# Side-chain edits in a minibinder against a CPCC domain protein

The target is a bacterial cysteine-rich CPCC domain-containing protein.

Target sequence: MATEKYTCPCCGYKTLDKEPPGTNLICEICFWEDDYGQFLYPDEEGGANVYSLRQGQDKFQNGINVNRQPTEHDVRDPNWKPLSG

Starting binder sequence: SVLSDKEAKEIYLMMVKAYEKKAKDKIEARGGLSDDEKRAIIHEIHKEFNVDIRKFFEAHEAANAAQ

However plausible they look, the structures and binding effects described here are computed predictions, not measurements.

## 1. p.Lys9Leu

The edit p.Lys9Leu, in the binder's first helix, is predicted to weaken binding. Lys9 lies against target Tyr41 and Glu44 and forms a salt bridge with the glutamate. The variant cannot be placed reliably on the target, but leucine carries no charge, so the missing ion pair is a likely cause. The starting design remains the running best.

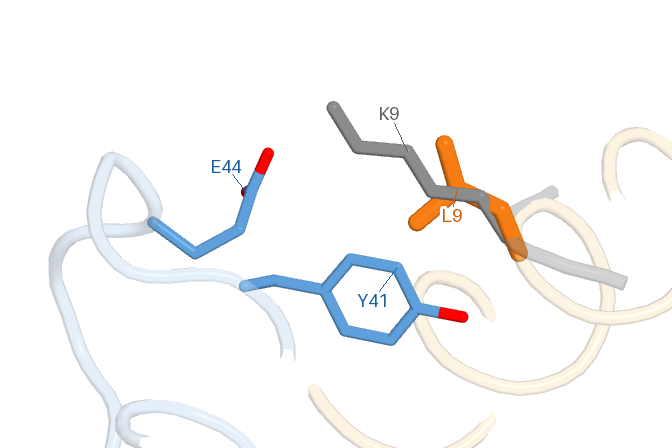
The p.Lys9Leu edit, with the old side chain in gray, the new one in orange, and target Tyr41 and Glu44 in blue. The close-ups each come from a single predicted structure, whose polar contacts are dashed; the description keeps to bonds found in a majority of the models.

## 2. p.Asn50Tyr and p.Ile53Tyr

Together, p.Asn50Tyr and p.Ile53Tyr in the second helix are strongly disfavored by the calculation. Binder Asn50 hydrogen-bonds to target Asn24 and the backbone of target Tyr36, while binder Ile53 rests against that tyrosine. Two large rings may crowd this patch, although no trustworthy structure emerges to show it. Neither edit is kept.

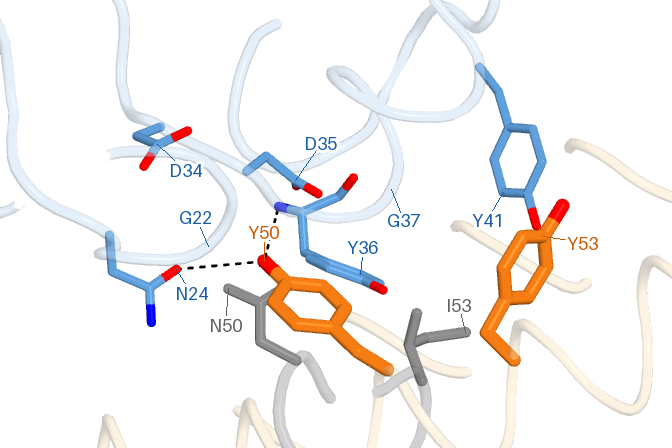
The p.Asn50Tyr and p.Ile53Tyr edits, with target residues including Asn24, Asp35 and Tyr36.

## 3. p.Asn50Arg

With p.Asn50Arg, predicted affinity decreases sharply. Arginine can donate hydrogen bonds, but it is much longer than asparagine and probably cannot reproduce the amide's close fit to target Asn24 and Tyr36. Its own contacts are uncertain, and the binder keeps Asn50.

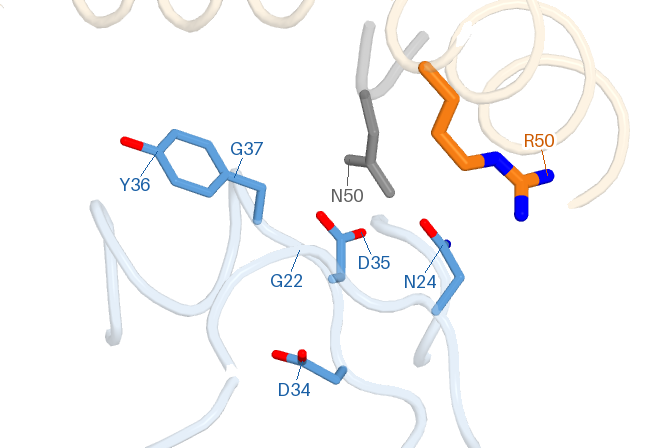
The p.Asn50Arg edit, with target residues including Asn24 and Tyr36.

## 4. p.Asp5Gly and p.Lys9Tyr

The variant carrying p.Asp5Gly and p.Lys9Tyr, both in the first helix, is predicted to bind more weakly. Binder Asp5 only grazes target Tyr41, but glycine tends to destabilize helices. Tyrosine at position 9, like leucine, offers no positive charge to target Glu44. Either change could matter, and the modelled complex is too uncertain to help. Both are dropped.

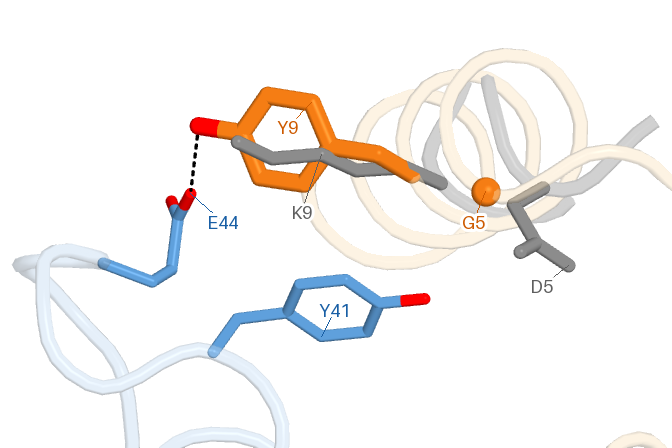
The p.Lys9Tyr and p.Asp5Gly edits, with target Tyr41 and Glu44.

## 5. p.Phe49Lys

The edit p.Phe49Lys, in the second helix, is predicted to strengthen binding greatly. Phe49 has no consistent contact with the target, whereas lysine forms a salt bridge with Asp35 in a target loop. Nearby, binder His46 gains a hydrogen bond to the backbone of target Gly47. The benefit probably comes from giving an acidic side chain a complementary partner, perhaps helped by that extra bond. This variant becomes the running best.

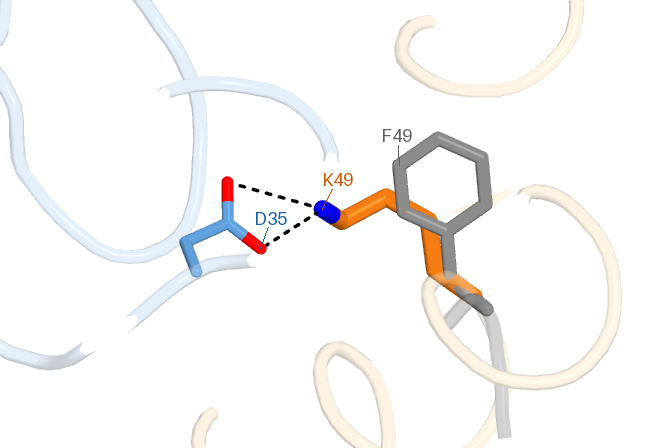
The p.Phe49Lys edit, with target Asp35.

## 6. p.Leu13Ala and p.Lys49Tyr

Predicted affinity decreases steeply when p.Leu13Ala is combined with p.Lys49Tyr. Leu13, in the binder's first helix, sits against target Glu44, which alanine may be too short to reach. Tyrosine cannot maintain the salt bridge to target Asp35. There is no dependable model of this complex, and the two effects cannot be separated. The binder retains Leu13 and Lys49.

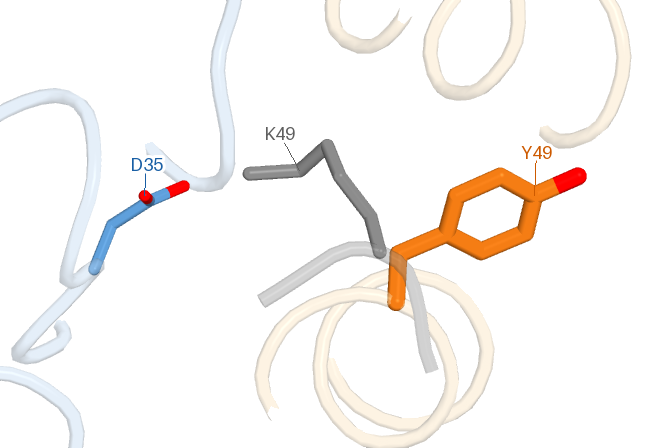
The p.Lys49Tyr edit, with target Asp35.

## 7. p.His46Arg and p.Ile53Leu

The second-helix pair p.His46Arg and p.Ile53Leu is heavily disfavored by the calculation. Binder His46 nestles against target Gly47 and Ala48 while making its backbone hydrogen bond, a fit that a long, flexible arginine may not match. Leucine branches differently from isoleucine and could meet target Tyr36 less comfortably. Without a reliable structure, both ideas stay tentative. Neither edit carries forward.

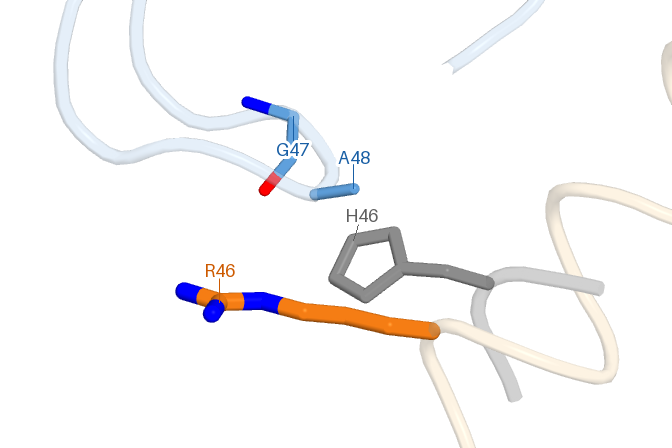
The p.His46Arg edit, with target Gly47 and Ala48.

## 8. p.Arg54Tyr and p.Phe57His

The variant carrying p.Arg54Tyr and p.Phe57His, farther along the second helix, is predicted to bind more tightly. In the running best, Arg54 touches target Tyr36 and hydrogen-bonds to the backbone of target Pro21. Tyr54 gives up that bond but brings an aromatic ring against Tyr36. Binder Phe57 at this stage contacts target Leu40 and Tyr41, whereas His57 contacts Tyr36 and Leu40.

The new rings may fit better around target Tyr36, though this comparison cannot credit either alone. Both join Lys49 in the new running best.

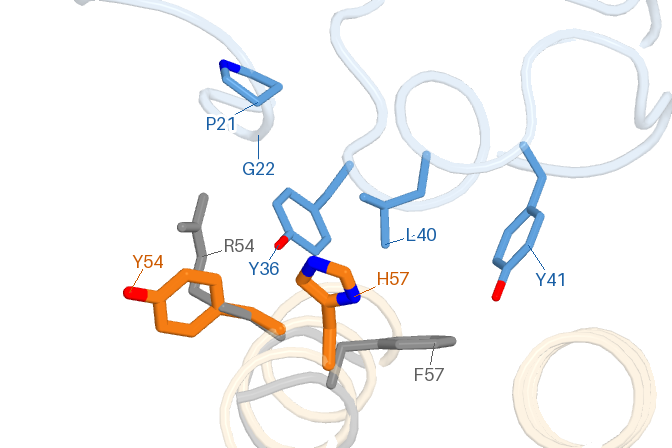
The p.Phe57His and p.Arg54Tyr edits, with target residues including Pro21, Tyr36, Leu40 and Tyr41.

## 9. p.Asn50Tyr

On its own, p.Asn50Tyr is predicted to weaken binding severely. In the running best, Asn50 now hydrogen-bonds to target Asp35 and the backbone of target Gly37, while lying against Tyr36 between them. The variant's placement is unresolved, but a bulky ring seems unsuited to a site that a small amide fills. Asn50 stays.

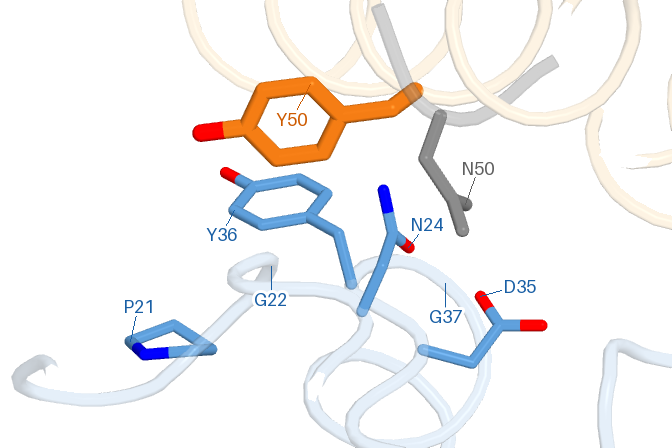
The p.Asn50Tyr edit, with target residues including Asp35, Tyr36 and Gly37.

## 10. p.Leu13Phe

With p.Leu13Phe, predicted affinity decreases greatly. Binder Leu13 contacts target Glu44, and a larger, rigid ring might disturb that glutamate, which also pairs with binder Lys9. The calculation gives no firm arrangement against which to check this. Leucine is retained.

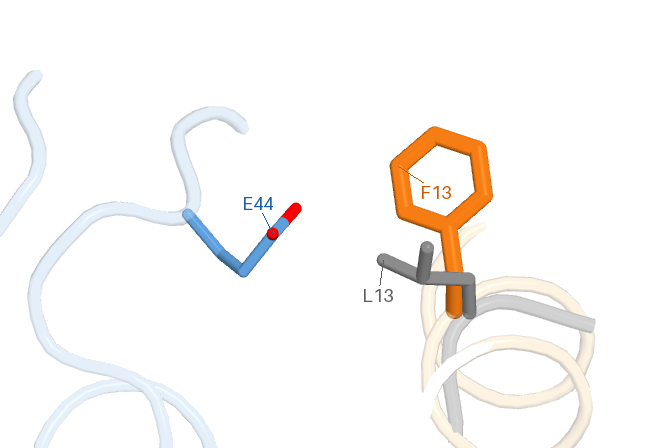
The p.Leu13Phe edit, with target Glu44.

## 11. p.Lys47Arg

The second-helix edit p.Lys47Arg is disfavored by the calculation. Both side chains are positively charged, and both lie against Asn24 on a target strand, so the contacts do not explain the difference. The running best keeps Lys47.

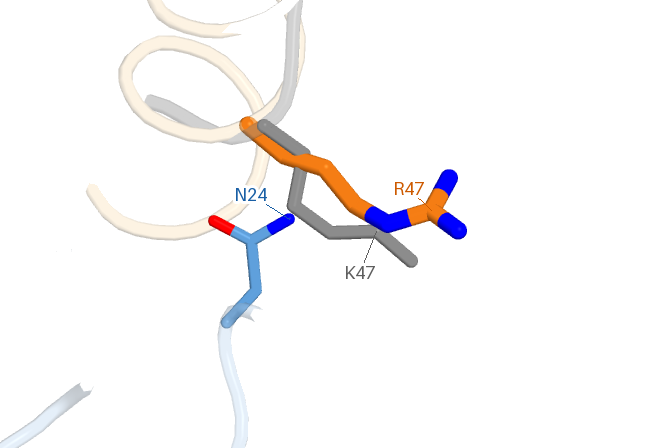
The p.Lys47Arg edit, with target Asn24.

## 12. p.Ile53Val

With p.Ile53Val, predicted affinity increases. Binder Ile53 at this stage touches Tyr36 and Gly37 in a target helix, while valine touches only Tyr36. Valine has the same branching near the backbone but one carbon fewer, so it may relieve a tight fit. That reading agrees with the disfavored tyrosine and leucine variants, although each carries a second edit. Val53 enters the running best.

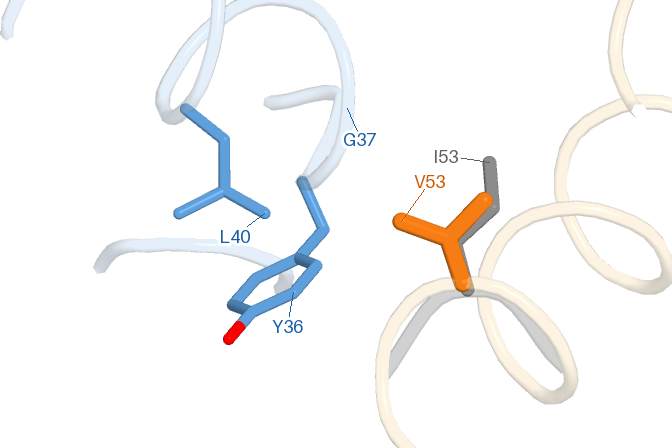
The p.Ile53Val edit, with target Tyr36, Gly37 and Leu40.

## 13. p.His46Leu

The p.His46Leu variant is predicted to bind much more weakly. Leucine still rests against target Gly47 and Ala48, but its hydrocarbon side chain cannot hydrogen-bond to the Gly47 backbone. Because the neighbors are unchanged, the comparison suggests that this polar bond is an important part of histidine's contribution. The binder keeps His46.

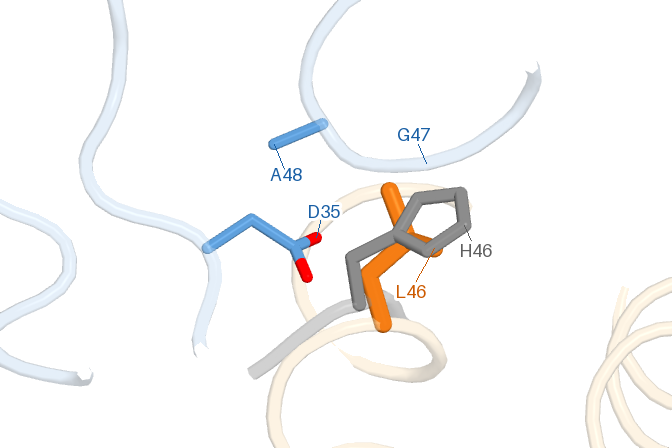
The p.His46Leu edit, with target Asp35, Gly47 and Ala48.

## 14. p.Lys9Met and p.Tyr12Phe

Combining p.Lys9Met and p.Tyr12Phe in the first helix is predicted to weaken binding greatly. Methionine approximates lysine's shape without the charge that pairs with target Glu44. Phenylalanine lacks the hydroxyl of binder Tyr12, a residue that lies against target Gly37 and Tyr41. The new contacts cannot be assigned reliably. Charge loss fits the other position 9 variants, but the hydroxyl's role remains unknown. Both edits are discarded.

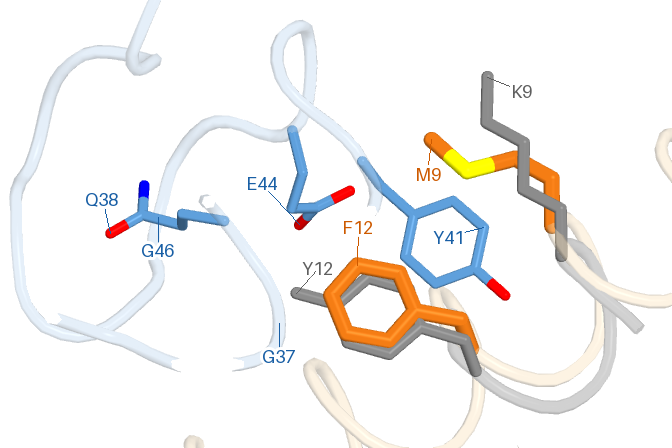
The p.Tyr12Phe and p.Lys9Met edits, with target residues including Gly37, Tyr41 and Glu44.

## 15. p.Asn50Phe

The edit p.Asn50Phe is strongly disfavored by the calculation. Phenylalanine adds bulk and cannot replace the amide's hydrogen bonds to target Asp35 and Gly37. As with tyrosine and arginine, no well-defined complex results. Those two can form hydrogen bonds, so size and geometry are the likelier shared problem. The running best is unchanged.

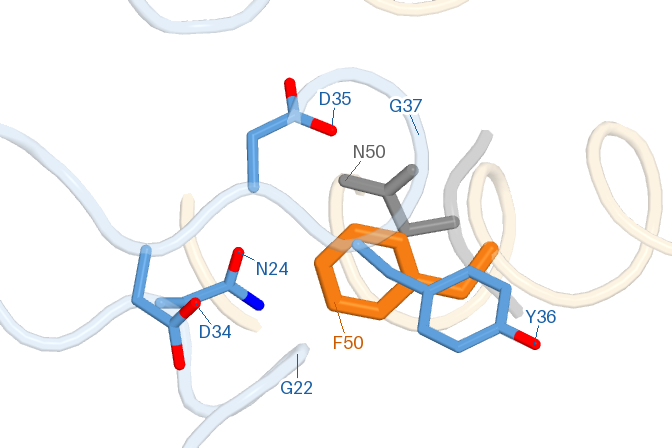
The p.Asn50Phe edit, with target residues including Asp35, Tyr36 and Gly37.

## 16. p.His57Phe

When p.His57Phe restores the starting residue, predicted affinity decreases sharply. Phenylalanine keeps histidine's contacts with target Tyr36 and Leu40 and adds one with Tyr41. However, binder Asn50 loses its hydrogen bonds to target Asp35 and the Gly37 backbone. The larger ring may shift how the helix sits, at the expense of polar contacts two turns away. This single edit supports a role for His57, which stays.

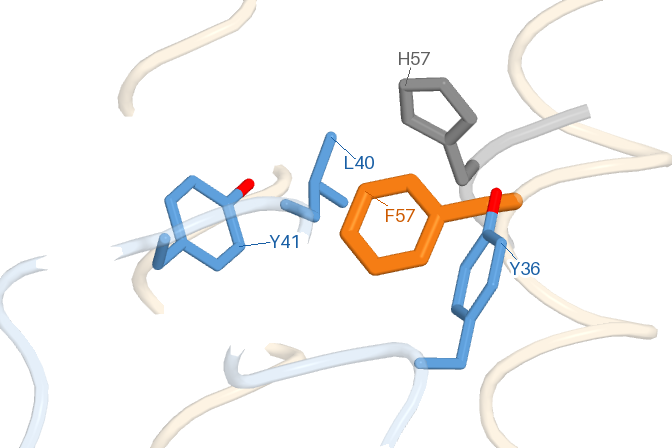
The p.His57Phe edit, with target Tyr36, Leu40 and Tyr41.

## What this target wants from a binder

The best design overall is variant 12, which carries p.Phe49Lys, p.Ile53Val, p.Arg54Tyr and p.Phe57His. It is predicted to bind much more tightly than the start, and its interface is modelled with confidence.

Final binder sequence: SVLSDKEAKEIYLMMVKAYEKKAKDKIEARGGLSDDEKRAIIHEIHKEKNVDVYKFHEAHEAANAAQ

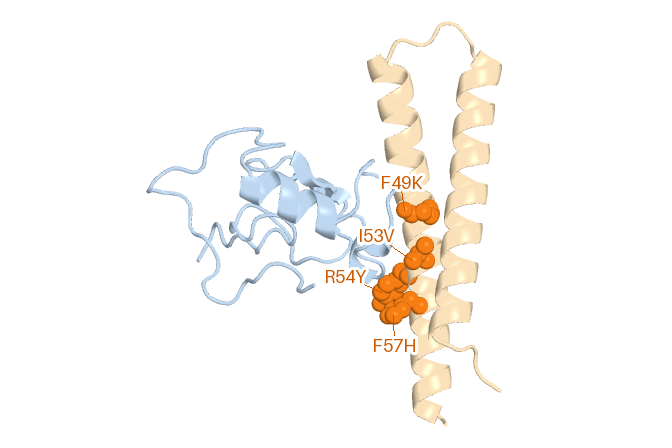
The whole final complex, with the target in pale blue, the binder in pale orange, and side chains that differ from the start as orange spheres.

The predictions favor a closely fitted polar core on the binder's second helix. It consists of histidine at 46 for the backbone of target Gly47, lysine at 49 for target Asp35, and a compact asparagine at 50 for target Asp35 and Gly37. Beside it, lysine is preferred to arginine at 47. Binder His43 hydrogen-bonds to target Glu33, though no variant tests it.

Around target Tyr36, the calculation favors a small, branched valine at 53 and histidine over phenylalanine at 57. Binder Tyr54 shares this patch, but its separate contribution is unknown. On the first helix, the favored arrangement places a positive Lys9 and a medium-sized Leu13 against target Glu44, with the binder's Tyr12 against target Gly37 and Tyr41.

The predictions argue against removing the charge at 9 or 49, losing the hydrogen bond at 46, or adding bulk at 13 or 50. At 53 and 57, they prefer the smaller side chain even though the larger one touches more of the target, so extra contact should be weighed against its effect on the rest of the interface.